User: How can a binder satisfy the backbone hydrogen bonds of an exposed strand while covering the greasy side chains around it? That is the problem at this site on a universal stress protein from Luteibacter.

Target: MKILIAIDGSATSLRALRFVLRHQVPAEGAQLTLIHVDAPLNGHIASYLDEASMAAYHARNGSAAMRRARTVLREADVPHGEVFRIGDAADEIASVAGRGRFDMIAMGSHGRGAVGSVLLGSVVRKVLERSKVPVVVVR

Starting minibinder: MIKEKEAKVKIKKKYIAVTLKSKDGEEEVSAIAPLKKKTPDGTLNVKIKVSEDDGEEVVSDEVDEVLAGLKKEFKKVHKLAAKFFKFLD

Predicted starting complex, target first:
Amino acid sequence: MKILIAIDGSATSLRALRFVLRHQVPAEGAQLTLIHVDAPLNGHIASYLDEASMAAYHARNGSAAMRRARTVLREADVPHGEVFRIGDAADEIASVAGRGRFDMIAMGSHGRGAVGSVLLGSVVRKVLERSKVPVVVVR
Amino acid sequence: MIKEKEAKVKIKKKYIAVTLKSKDGEEEVSAIAPLKKKTPDGTLNVKIKVSEDDGEEVVSDEVDEVLAGLKKEFKKVHKLAAKFFKFLD
């Protein structure tokens, strides 16, 4: 089973990772891939930076977002892949999940409401609109 | 071994979701899949059977009647969620 786990550095995304580890690992043949999608720099700010400076900015953000997730996986002795993208989170997550032929996308949610409530995050809703890959939301 | 779990099945516009909560309410998981066709909104509380054995699929008879025409999509989300459900108390 190929699992794409959306990571943004929040406690919510980390809860989703821990839930997957507790319930799917050491599941037979489970393949874990973390994805972080960094927002593009504001166009005004980007006009003042060269390409190397923009790359360093995004690399720093990606490393910070992944730091706690990497620690969790290292302590659990669980191998994983990592995917880093710059763009719209829902577009990139849906694209990677489809092109990578993932079986599911794991995401955290901030709300305590039922699916389809106001508390269902906008990224989850947009991924569902753009992807045929099922989403597992962990609260 | 087969366990019964309480689940909420929700249909909203273009998706179907199966939600399970742990008995203490501390954990909640929802498996959500898009629907290819527009379906009326609805919510159903059901008891579903969850196998602890790998590869065994468990289908709730109660759900079949309410989800007429959505069996394929329900089976998809139920199969995915069942891998998490067997560890919820």

Reply: The binder's third strand pairs with target V135, V137 and R139, while its helix lies against target F19, H23 and P134. All structures and outcomes here are computed rather than measured, so real binding may differ.

User: What does A17Y/E28Y do to the binder?

Reply: Predicted affinity falls. Originally, A17 on the second strand touches target V115, and E28 on the third forms a salt bridge with target R139. The variant cannot be placed reliably; lost charge or added bulk could be responsible.

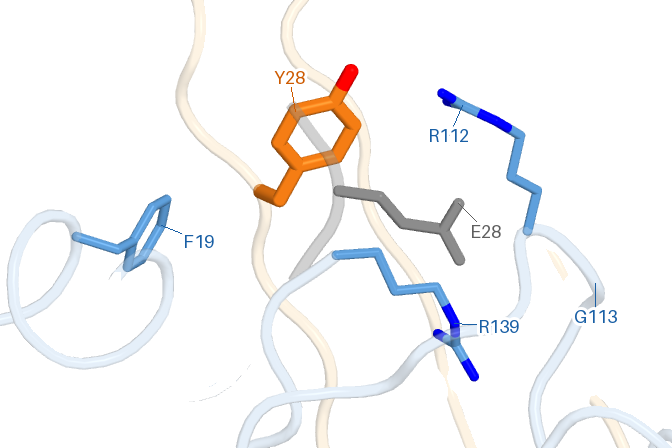
E28Y overlaid on the earlier pose near target F19, R112, G113 and R139, with the old side chain gray, the new orange and target residues blue. Throughout, dashed lines are the polar contacts of just the one model drawn; the text follows the consensus of the predictions, so the two can differ.

User: And S30R/D54N?

Reply: Predicted binding is weaker, with no dependable pose. S30 in the pairing strand hydrogen-bonds to target R139, so arginine might bring like charges together. Loop residue D54 has no steady contact to lose.

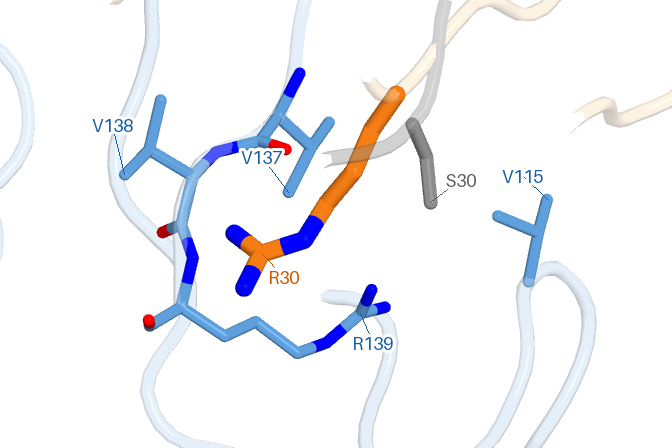
S30R overlaid on the earlier pose near target V115, V137, V138 and R139.

User: What about K8E/I32T?

Reply: This is predicted to weaken binding. K8 on the first strand only grazes target A114, whereas I32 on the third nestles against target V115, L128 and V137. Smaller, polar threonine probably suits that patch poorly, though its placement is uncertain.

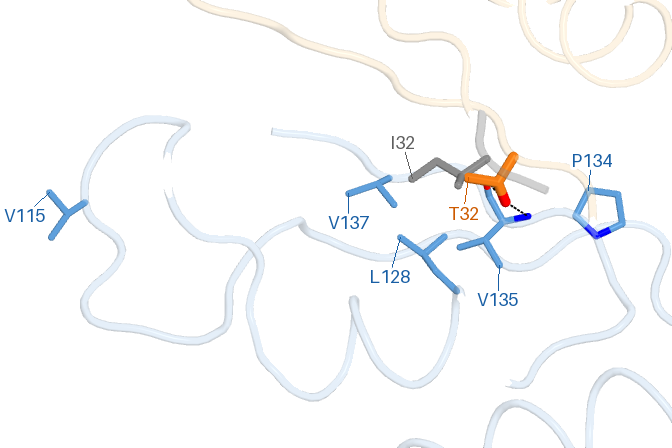
I32T with target V115, L128, P134, V135 and V137.

User: And I32T/F87K?

Reply: Predicted affinity falls again, without a trustworthy pose. The helix gives up the F87 ring that rests on target H23. I32T recurs, making it a suspect, but it is never tested alone.

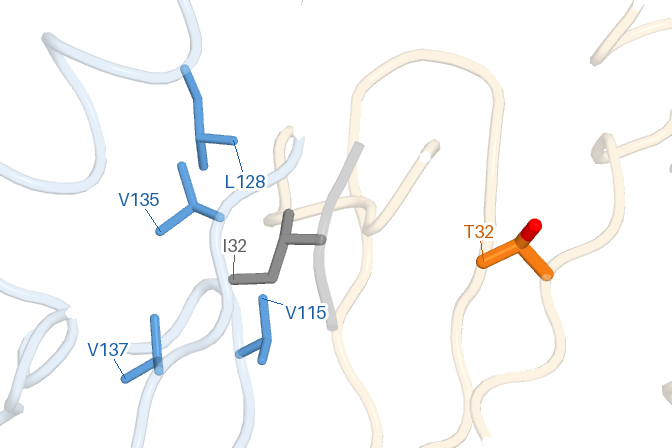
I32T overlaid on the earlier pose near target V115, L128, V135 and V137.

User: How does A17L/E26F/E28Y fare?

Reply: Predicted binding is weaker. A17 grows beside target V115, and two acids disappear near target R139: loop residue E26, which brushes it, and E28, its salt-bridge partner. Charge pairing may matter, but the new contacts are unresolved.

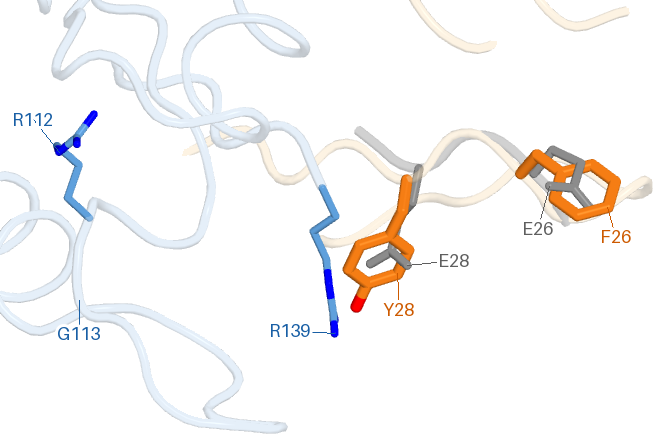
E28Y and E26F with target R112, G113 and R139.

User: What happens with E26L/V29Y?

Reply: Predicted affinity drops. V29 in the pairing strand sits against target F19, where tyrosine may be too large, and E26L removes a charge near target R139. No reliable pose emerges to distinguish these explanations.

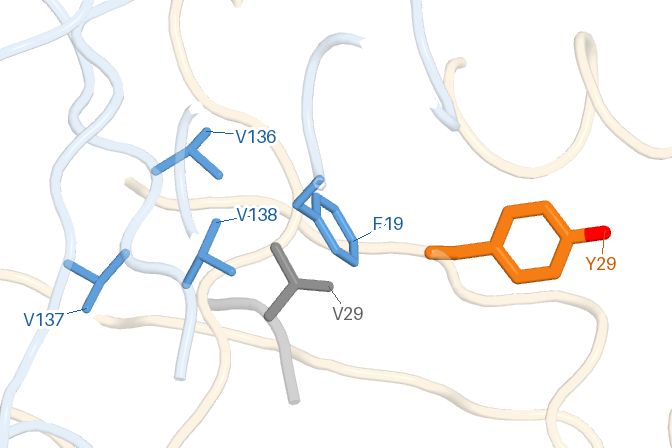
V29Y overlaid on the earlier pose near target F19, V136, V137 and V138.

User: And P34V/F87Q?

Reply: The pair is predicted to weaken binding. P34 on the third strand meets target K132, and F87 meets target H23. Proline's rigidity may help shape the strand, although the variant's arrangement is unclear.

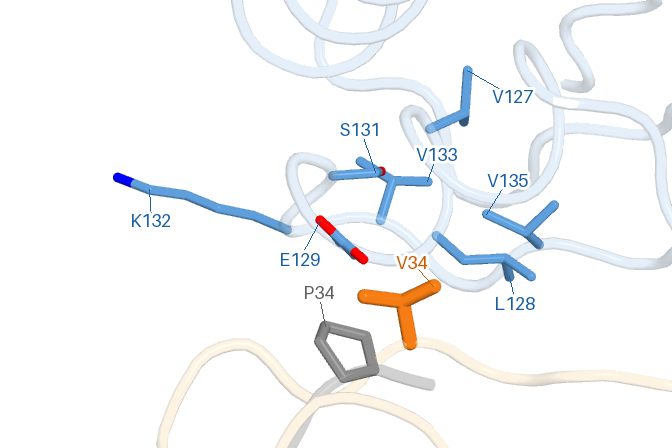
P34V with target V127, L128, E129, S131, K132, V133 and V135.

User: What about K10V/S30G?

Reply: Predicted affinity falls, so the start remains the running best. The replacements remove side chains that hydrogen-bond to the target: first-strand K10 to the V115 backbone, and S30 to R139. Glycine may also loosen the strand, but the pose is uncertain.

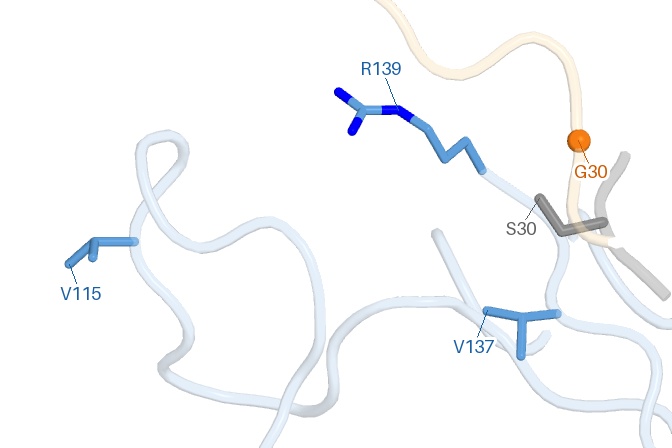
S30G with target V115, V137 and R139.

User: How does K10E/K14N/A33Q do?

Reply: Predicted affinity rises, making this the running best. On the third strand, Q33 trades alanine's contact with target P134 for a hydrogen bond to the target K132 backbone. Nearby, binder P34 gains target S131 and V133, and binder K36 gains target K132. E10 loses lysine's bond to target V115, loop residue N14 skims target R125, L128 and E129, and binder Y15 and L80 leave target V115 and M104, respectively. A snugger strand end may outweigh the losses, though no replacement is isolated.

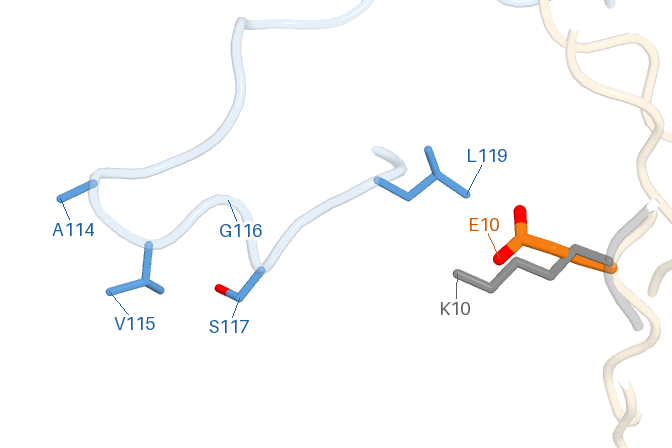
K10E with target A114, V115, G116, S117 and L119.

User: From there, what does Y15I/Q33V do?

Reply: Predicted binding is weaker. On the second strand, Y15 covers target L120 and L128, while isoleucine reaches only L128. V33 touches target P134 but cannot make glutamine's hydrogen bond. Binder I32 and P34 lose some packing too, suggesting a looser fit.

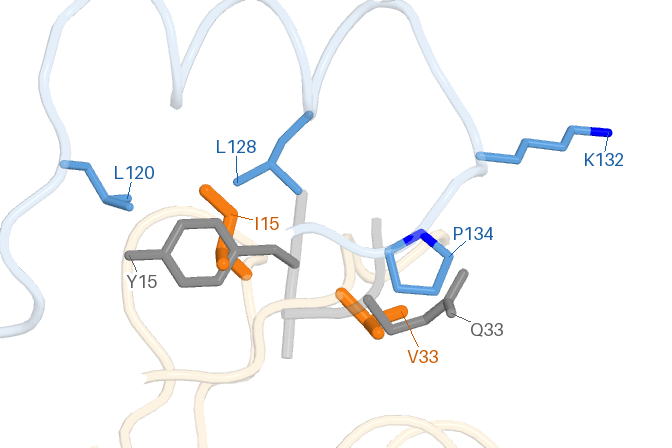
Y15I and Q33V with target L120, L128, K132 and P134.

User: And E27V/L80F/L88Y?

Reply: Predicted affinity falls sharply. Loop residue E27 loses its salt bridge to target R22. In the helix, F80 adds target M104 and V136 to its P134 contact, and Y88 keeps target F19, but binder F84 leaves target H23. The lost charge, or larger rings shifting the helix, may outweigh the added packing.

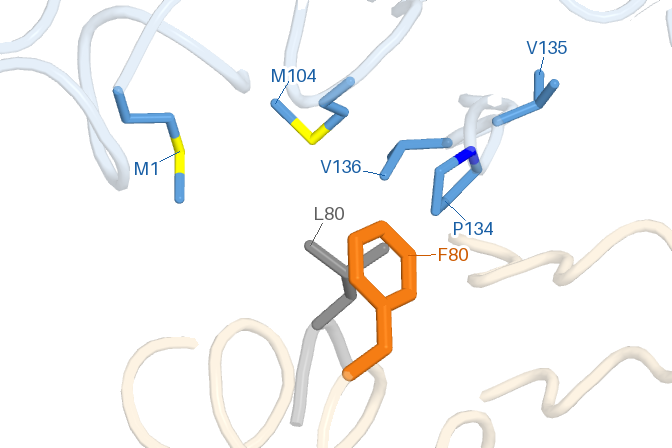
L80F with target M1, M104, P134, V135 and V136.

User: What about D54K/F85V?

Reply: This is predicted to strengthen binding, and both replacements join the running best. Neither the loop position nor the helix position contacts the target steadily, before or after, so contacts do not explain the gain.

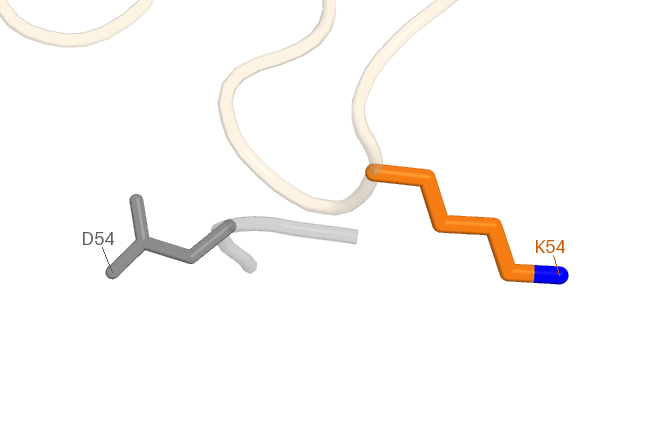
D54K with the old binder overlaid on the new pose and no target residue close enough to draw.

User: How does F84R/F87W fare?

Reply: Predicted binding is much weaker. F84 in the helix lies against target F19, H23 and V136; arginine retains only F19. W87 adds contact with target R22 and a hydrogen bond to target H23, but binder E27 loses its salt bridge. Placing a charge in a largely nonpolar patch is a plausible cost.

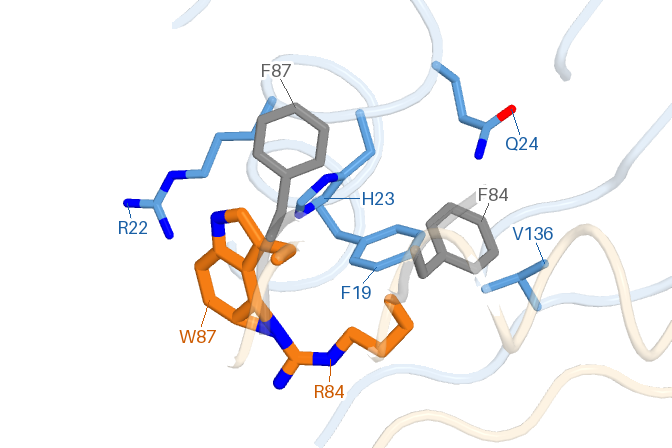
F87W and F84R with target F19, R22, H23, Q24 and V136.

User: And I32H/L80N?

Reply: Predicted affinity drops steeply, and no credible pose remains. In the running best, I32 touches target L120, L128 and V137, and L80 touches target V136. Polar replacements probably match these hydrocarbon surfaces badly, though their separate effects are unknown.

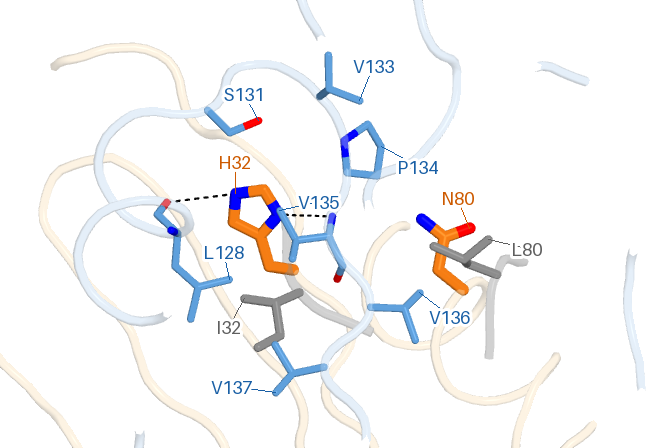
I32H and L80N with target L128, S131, V133, P134, V135, V136 and V137.

User: What does T39A/F87G do?

Reply: Predicted binding is stronger, giving a new running best. Loop position 39 has no steady contact either way. G87 nearly lets go of target H23, while binder K83 gains target Q24 and binder L88 gains target F19. Removing the ring may let the helix settle, though this trial cannot separate the replacements.

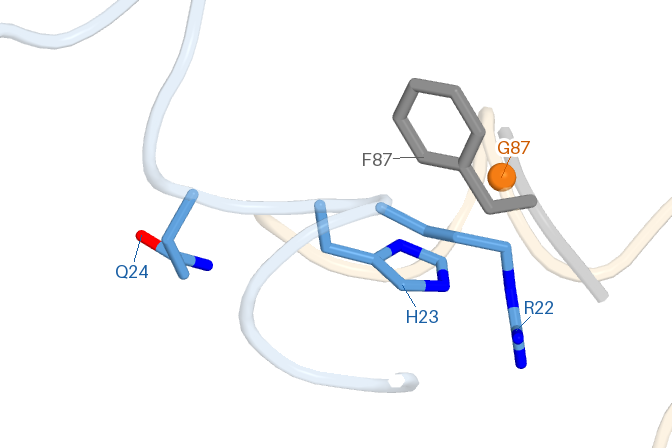
F87G with target R22, H23 and Q24.

User: And K21V/D61E/H78K?

Reply: Predicted affinity rises, and all three carry forward. On the second strand, position 21 shifts from grazing target G113 to grazing G116. Loop position 61 and helix position 78 still make no steady contact, and binder S30 loses its hydrogen bond to target R139. These contacts leave the improvement unexplained.

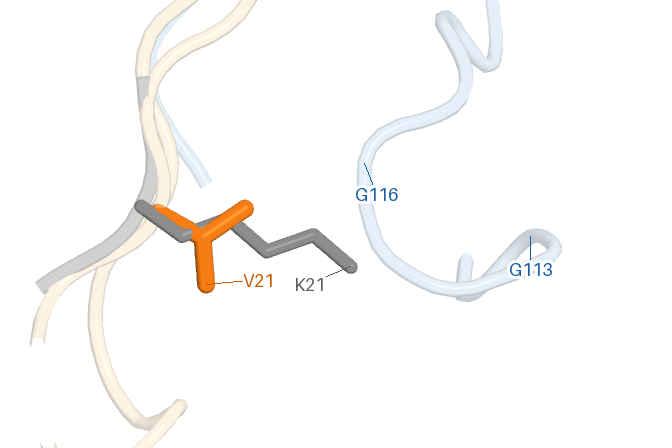
K21V with target G113 and G116.

User: Which design is best overall, and what does this target want?

Reply: The best carries K10E/K14N/K21V/A33Q/T39A/D54K/D61E/H78K/F85V/F87G, with a confidently modelled interface and far stronger predicted binding than the start.

Final design: MIKEKEAKVEIKKNYIAVTLVSKDGEEEVSAIQPLKKKAPDGTLNVKIKVSEDKGEEVVSEEVDEVLAGLKKEFKKVKKLAAKFVKGLD

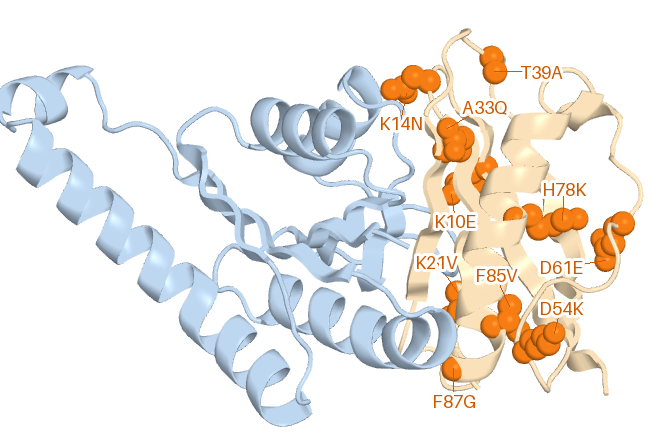
The final complex, with the target pale blue, the binder pale orange and side chains that differ from the start as orange spheres.

The predictions favor a strand whose E28, S30 and I32 pair with the backbone of target R139, V137 and V135. Nonpolar surfaces flank it: binder I32, Y15 and P34 cover target L128, binder V29, F84 and L88 gather around target F19, and binder L80 meets target P134 and V136.

At the edges, they favor acids at binder positions 27 and 28, facing target R22 and R139. In the final model, binder K8 and E10 also hydrogen-bond to target S117 and V118, respectively, and binder K83 forms a salt bridge with the target's own E28. Binder position 87 needs no ring.

Since every trial combines replacements, the cautions are inferences: avoid polar side chains at binder positions 32, 80 and 84, extra bulk at 29 and 80, and loss of the acids at 27 and 28.